# Reading a nanobody interface on an acidic helix

The surface this nanobody covers is mostly a helical stretch of a DUF1858 domain-containing protein from Sharpea, where exposed aspartates sit among polar and hydrophobic side chains. The structures and outcomes here are predictions from a model, and none has been checked by experiment.

Target sequence: MFTSQVDMKMVLEINKSLRDHHMLSEVHTYSGCATCGLRLMRKNNEDINMILDIIQDYLDTKWMKVSLNAYDEEMLYINSKFE

Starting nanobody: QVQLVESGGGLVQAGGSLRLSCAVSGRTDGVMLAGWFRQAPGKEREFVATIRWLIGTTLYADSVKGRFTISRDTAKNMVFLQMNSLKIEDTALYYCAVAEDVSVDFSGGEEGIAYWGQGTQVTVSS

A model of the two together, with the target as the first chain:
Amino acid sequence: MFTSQVDMKMVLEINKSLRDHHMLSEVHTYSGCATCGLRLMRKNNEDINMILDIIQDYLDTKWMKVSLNAYDEEMLYINSKFE
Amino acid sequence: QVQLVESGGGLVQAGGSLRLSCAVSGRTDGVMLAGWFRQAPGKEREFVATIRWLIGTTLYADSVKGRFTISRDTAKNMVFLQMNSLKIEDTALYYCAVAEDVSVDFSGGEEGIAYWGQGTQVTVSS
Repeated sequence: MFTSQVDMKMVLEINKSLRDHHMLSEVHTYSGCATCGLRLMRKNNEDINMILDIIQDYLDTKWMKVSLNAYDEEMLYINSKFE
Repeated sequence: QVQLVESGGGLVQAGGSLRLSCAVSGRTDGVMLAGWFRQAPGKEREFVATIRWLIGTTLYADSVKGRFTISRDTAKNMVFLQMNSLKIEDTALYYCAVAEDVSVDFSGGEEGIAYWGQGTQVTVSS
């Protein structure tokens, strides 16, 4: 499954969470399409597990989960825990 | 592989305190969540507390909020449970648990938990 259940407001809030935890890495949409998955723009070789932990902590309040693409560690999906 | 060894259980009077420890060893670089569950005789194992390994966010079962504190030391690979104001109802076998997927929800049950310890007994007497 390659779609995400996130809108642009959530993308902005995720990036704020990363900045609040002193990360320079960001997530971006693919050409403005948040539901197409998010691209992780990793910087300073920041730990992917730290980035995911921060993102998931934000998502817990939304009953959503983050996952990595099995074949591309720069591609993230955000989906409901309730499916 | 990851191994979990709990310690610090024992007999304590109601109103007293205990501190549980869990040593996490082996290939620990994948640990993302740690937590404590407990099982009283004749009851199902229940969630007590969880902590995000890297950022330290905590969550507690309602029955222990304000009395128990989970913490961890990532440098020493230790998880702790400080238990204050203990009640007879807290008597149980306490298990340390870890998960390797950030999205695992310890408060929703045991799905996704990767490793368990053998448990340490806490007995609260009147």

Numbering runs sequentially along each chain, without an antibody scheme. At the start, the binder's CDR2 lies along the helix: Arg52 forms salt bridges with target Asp53, Asp57 and Asp60, with Leu54, Ile55 and Thr57 making contacts alongside. Met32 in CDR1 rests on target Asn49 and Asp53, while Val102 and Ser103 in CDR3 complete the footprint. Each variant is made from, and compared with, the best design so far.

Variant 1. I55F with V102Y ranks far worse. Binder Ile55 sits against target Asp53, Ile54 and Asp57, and Val102 against target Leu52 and Gln56. With aromatic rings at both positions, the model cannot place the nanobody reliably. Crowding is plausible, though either ring could be responsible.

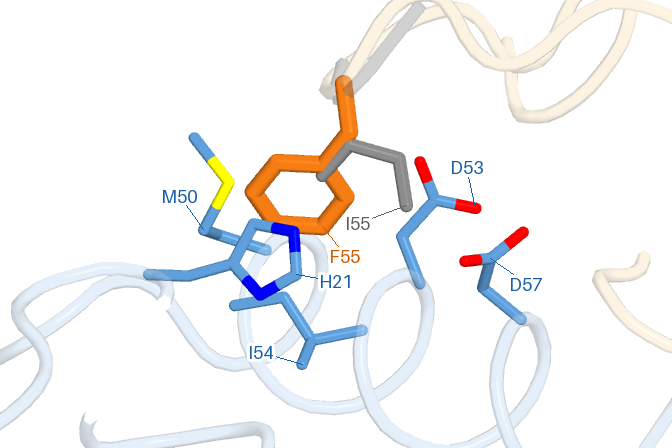
I55F overlaid on the earlier pose near target Asp53, Ile54 and Asp57, with the old side chain gray, the new one orange and target residues blue. Only one of the repeated predictions is pictured each time, with dashes for its possible hydrogen bonds; only those that persist from model to model count as bonds in the text.

Variant 2. I55L with S103V is disfavored by the calculation. Leucine shifts the branch point of the side chain at 55, and valine removes the hydroxyl from a CDR3 residue that touches target Lys65. No dependable complex emerges, so there are no new contacts to explain the loss.

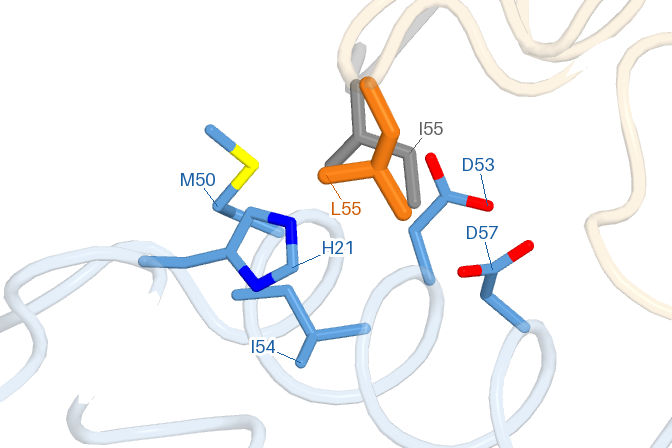
I55L beside target Asp53, Ile54 and Asp57.

Variant 3. I55L paired with V102T ranks lower. Leu55 reproduces the isoleucine's contacts, including its backbone hydrogen bond to target Asp53. Thr102 also hydrogen-bonds to Asp53 and stays against Gln56, but loses target Leu52. The new polar contact may be a poor exchange for hydrophobic packing.

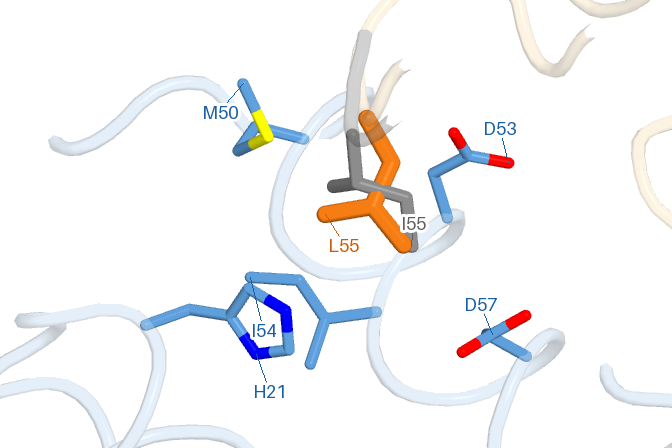
I55L among target Met50, Asp53, Ile54 and Asp57.

Variant 4. L54N with T57R is predicted to be advantageous. Binder Asn54 retains the leucine's packing on target Asn49 and Met50 and its backbone bond to Asp53, while adding hydrogen bonds to Asp53 and the Asn49 backbone. Arg57 turns the threonine's hydrogen bond with target Asp57 into a salt bridge. Elsewhere, binder Asp29 gains a backbone hydrogen bond to Asn49, Arg52 gives up its bridge to Asp57, and Ile55 loses touch with target Ile54. An amide and a positive charge both suit a polar, acidic surface, though their shares of the gain cannot be separated. Both are carried forward.

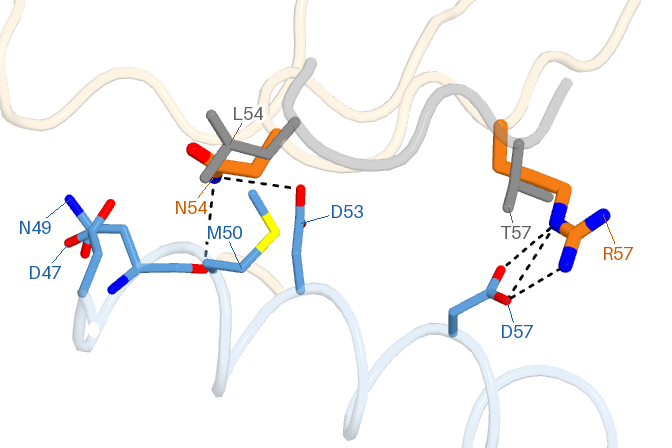
L54N and T57R facing target Asn49, Met50, Asp53 and Asp57.

Variant 5. W53K with R57S ranks worse. Binder position 53 only grazes target Asp53, whether it holds tryptophan or lysine. Ser57 offers target Asp57 a hydrogen bond in place of the salt bridge, and Arg52 resumes its own bridge to that aspartate. Regained packing by Ile55 does not rescue the variant, which suggests that the charge at 57 is useful.

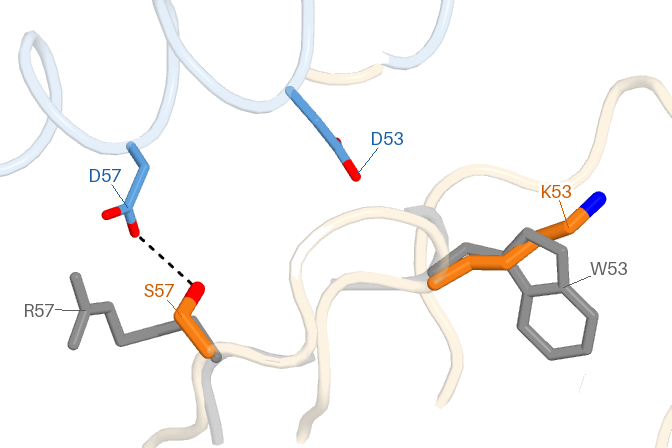
R57S and W53K near target Asp53 and Asp57.

Variant 6. R52H with I55K is predicted to be very damaging. Binder Arg52 bridges target Asp53 and Asp60 and lies against Gln56, a span that the shorter, mostly neutral histidine is unlikely to cover. Lysine at 55 brings a positive charge near the aspartates, yet the model finds no convincing arrangement for the complex.

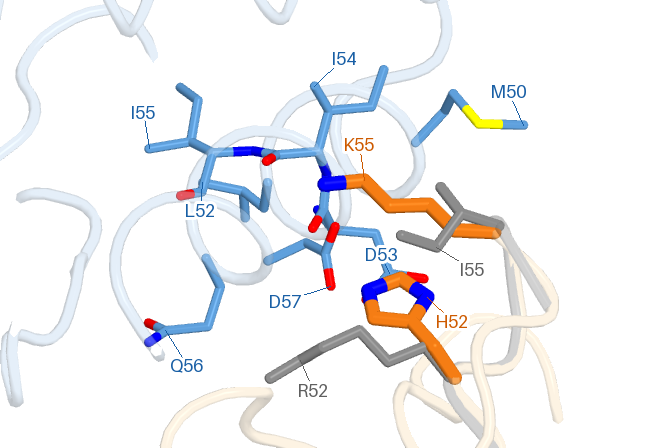
I55K and R52H overlaid on the earlier pose near target Asp53, Gln56 and Asp57.

Variant 7. The calculation strongly disfavors R52I with S103L. Isoleucine cannot form the arginine's salt bridges, and leucine puts a larger, nonpolar group where serine met target Lys65. The binder's placement becomes uncertain, plausibly because the aspartates lose their partner.

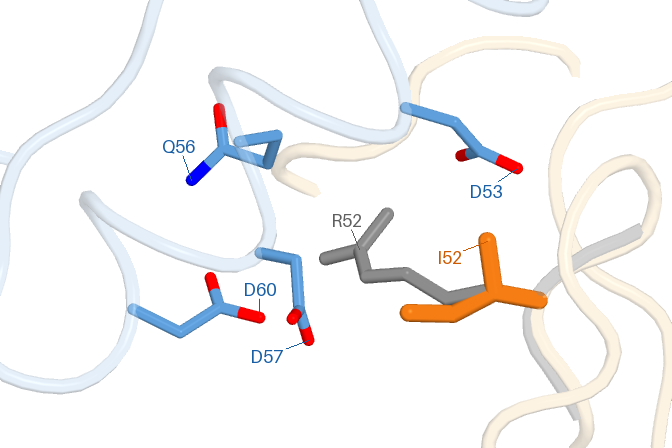
R52I overlaid on the earlier pose by target Asp53, Gln56, Asp57 and Asp60.

Variant 8. N54Y with I55N ranks far lower. Tyr54 keeps the packing and hydrogen-bonds to target Asn49, but of the asparagine's bonds to Asp53, only the backbone one survives. Asn55 holds on to Asp53 while losing contact with target Asp57. Arg52 regains its bridge to Asp57, so the contacts only partly explain a drop this large.

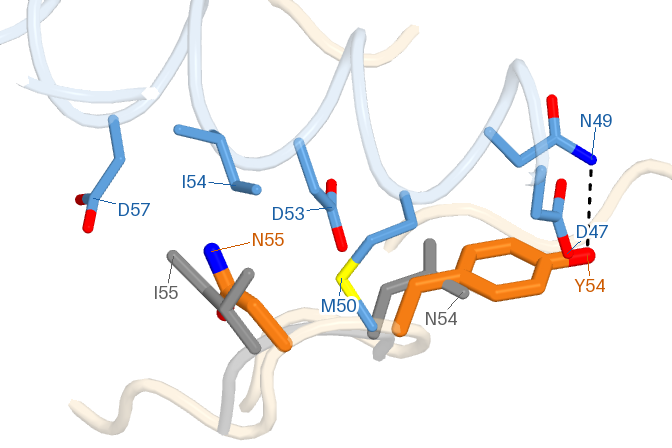
N54Y and I55N against target Asn49, Met50, Asp53 and Asp57.

Variant 9. R52K with I55T is predicted to be very harmful. Lysine preserves the charge at 52, but lacks the broad guanidinium group that lets arginine engage carboxylates on different sides. Threonine makes position 55 smaller and more polar. The model settles on no reliable pose, so charge at 52 is not enough in this pairing.

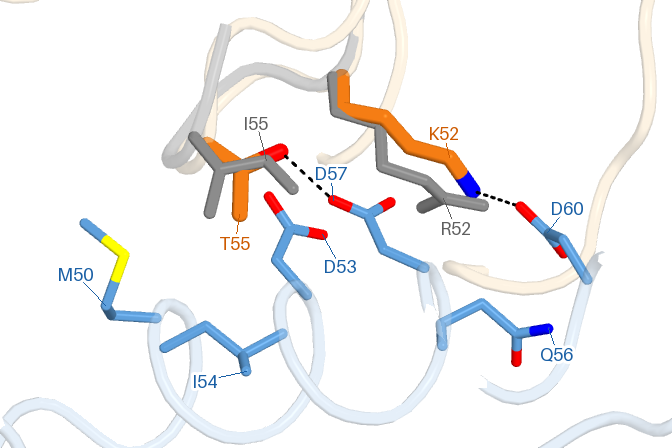
R52K and I55T near target Asp53, Gln56, Asp57 and Asp60.

Variant 10. R57L with D105E ranks much worse. In CDR3, binder Asp105 barely reaches target Lys81, whereas the longer glutamate forms a salt bridge with it. Leu57, however, loses the bridge to target Asp57 and hardly touches it. The charge pair on the helix seems to matter more than the new one at the edge.

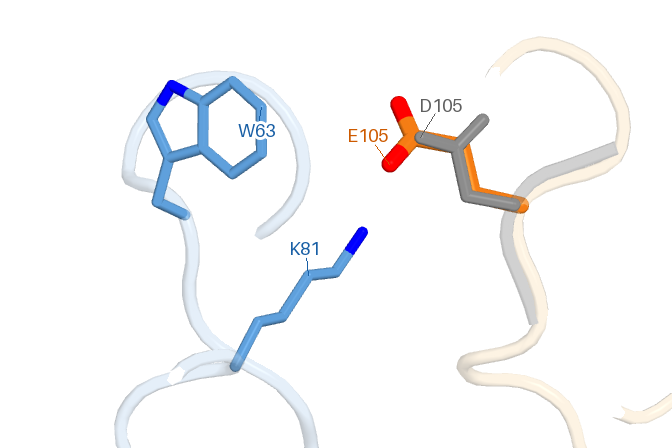
D105E beside target Trp63 and Lys81.

Variant 11. R52S with I55F is heavily disfavored by the calculation. Serine has neither the reach nor the charge to link target Asp53 and Asp60, and phenylalanine again adds bulk against the helix. No trustworthy binding geometry results.

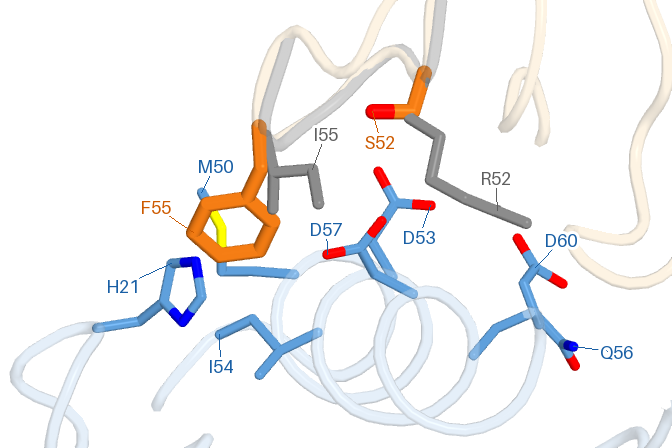
I55F and R52S overlaid on the earlier pose near target Asp53, Ile54, Asp57 and Asp60.

Variant 12. Combining R52S with N54D ranks far lower. The binder loses a positive charge and gains a negative one where Asn54 hydrogen-bonded to target Asp53. Repulsion from the acidic helix is a reasonable guess, but the modelled complex is too uncertain to show it.

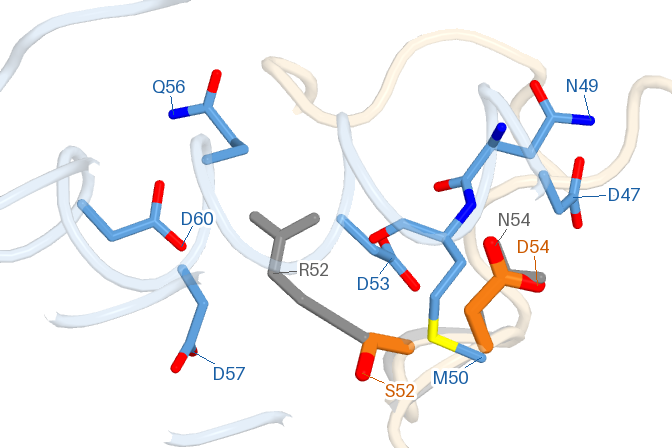
N54D and R52S overlaid on the earlier pose near target Asp47, Asn49, Asp53 and Asp60.

Variant 13. R52H with D105W is predicted to be severely damaging. Tryptophan replaces a residue only loosely in contact with target Lys81, and the binder has no well-defined position. Histidine at 52 gives the same result here as in variant 6, with a different partner, which points toward the missing arginine.

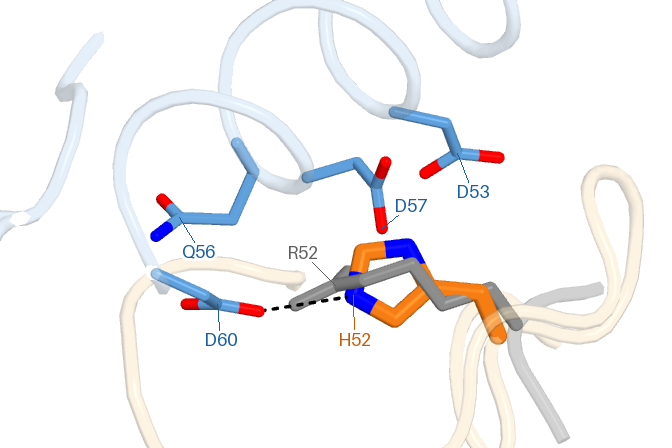
R52H facing target Asp53, Gln56, Asp57 and Asp60.

Variant 14. R52Y with W53K ranks far worse. Tyrosine can donate a hydrogen bond but cannot balance the aspartates' charge, and a lysine next door evidently does not stand in. W53K still allowed a defined complex in variant 5. Here there is none, making R52Y the likelier cause.

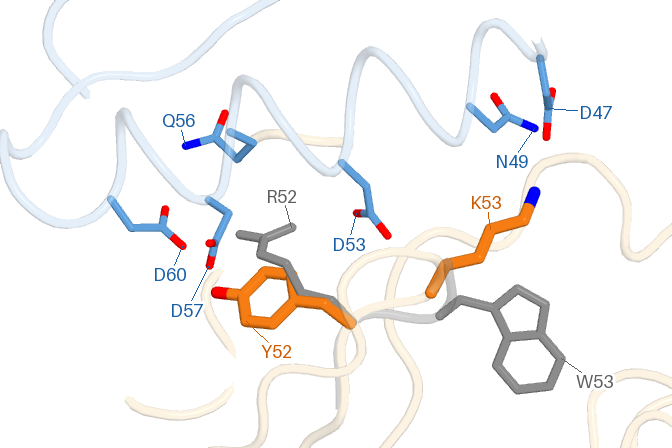
R52Y and W53K overlaid on the earlier pose near target Asp53, Gln56, Asp57 and Asp60.

Variant 15. R52L with N54M is strongly disfavored by the calculation. Both substitutions put hydrophobic side chains where the binder had polar partners for target Asp53, and the model cannot dock the result with confidence. The starting design held its pose with leucine at 54, so suspicion falls mainly on position 52.

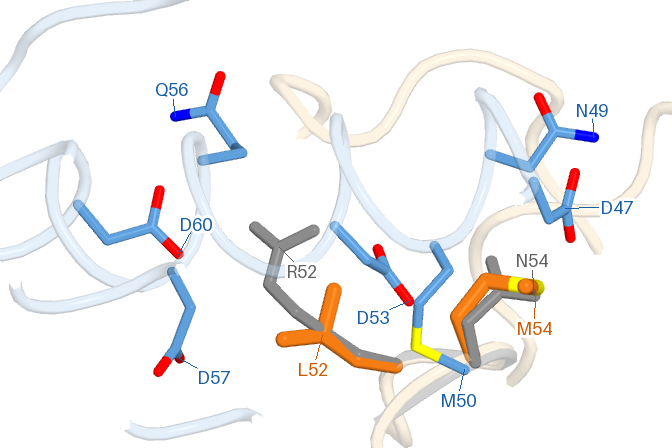
N54M and R52L overlaid on the earlier pose near target Asn49, Met50, Asp53 and Asp60.

Variant 16. N54E with I55L is predicted to be harmful. Glu54 keeps its packing and backbone bond to target Asp53, but loses the asparagine's other hydrogen bonds and brings a negative charge close to target Asp47. Leu55 adds contacts with target His21 and Ile54. The extra packing apparently does not offset the poorer electrostatics.

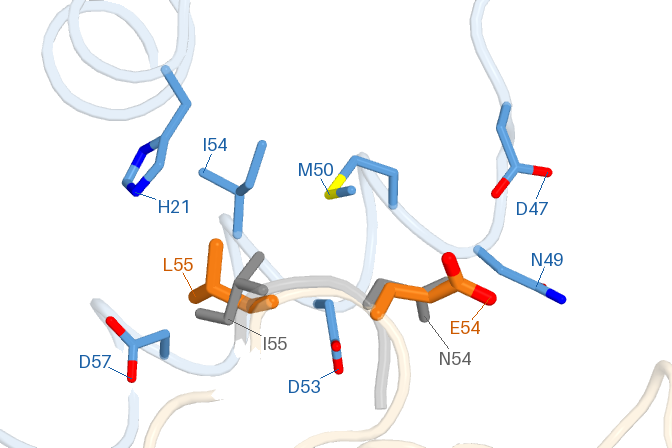
N54E and I55L among target His21, Asp47, Asn49, Asp53 and Ile54.

Variant 17. S103G with G108L ranks higher. Binder Gly108 had no consistent contact with the target, whereas Leu108 nestles against Trp63, Lys81 and Phe82. Aromatic rings and a lysine's hydrocarbon stem are natural partners for leucine. Gly103 loosens the serine's contact with target Lys65, only brushing it along with Gln56 and Val66. Binder Asp105 now lies against Lys81, at the price of like charges drawing close: Asp105 to target Asp60, and Arg52 to Lys81. The new hydrophobic patch is a plausible source of the gain, though glycine may also help the loop adjust. Both substitutions are kept.

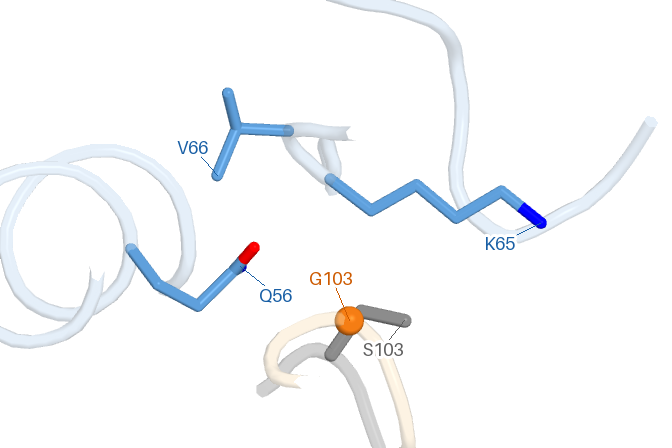
S103G near target Gln56, Lys65 and Val66.

Variant 18. R52H with N54L ranks much lower. Leucine restores the starting residue at 54, giving up the amide that bonds to target Asp53, while histidine replaces the arginine that bridges Asp53 and Asp60. Even with Leu108 present, the model offers no credible pose.

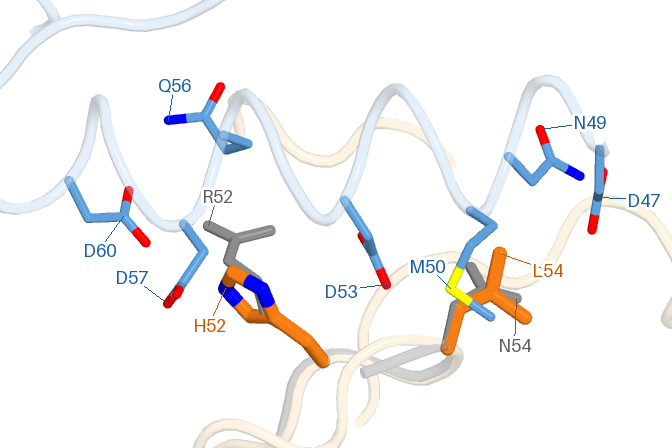
N54L and R52H overlaid on the earlier pose near target Asn49, Met50, Asp53 and Asp60.

The best design overall is variant 17, carrying L54N, T57R, S103G and G108L. It ranks far better than the start, and its predicted interface is moderately confident.

Final nanobody: QVQLVESGGGLVQAGGSLRLSCAVSGRTDGVMLAGWFRQAPGKEREFVATIRWNIGRTLYADSVKGRFTISRDTAKNMVFLQMNSLKIEDTALYYCAVAEDVGVDFSLGEEGIAYWGQGTQVTVSS

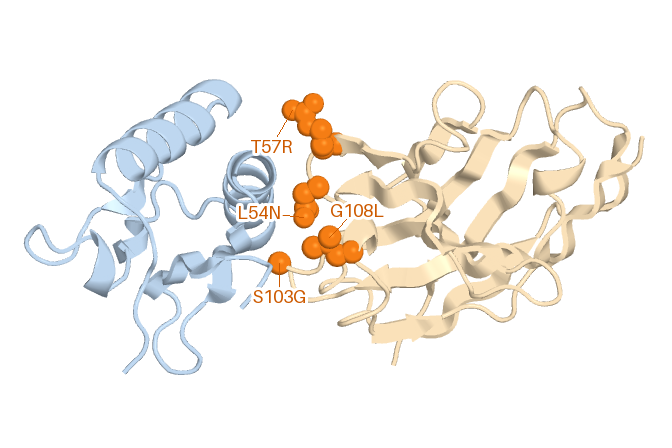
The final complex, with the target pale blue, the binder pale orange and side chains that differ from the start as orange spheres.

The predictions favor a binder that meets this target's aspartates with positive charges and hydrogen-bond donors. Arginine at binder position 52, spanning target Asp53 and Asp60, looks central: every variant replacing it ranks far worse, even with lysine, although each also carries another substitution. Arginine at 57 pairs with target Asp57, and a neutral amide at 54 fits between target Asn49, Met50 and Asp53. Isoleucine remains the preferred residue at 55, since no variant that replaces it comes out ahead.

In CDR3, the predictions favor hydrophobic contact: valine at 102 against target Leu52 and Gln56, and leucine at 108 against Trp63, Lys81 and Phe82, alongside glycine at 103. Binder Asp105 adds a salt bridge to Lys81 in the final model. They argue against removing either CDR2 arginine, putting an acid at 54, or introducing aromatic rings at 54 or 55.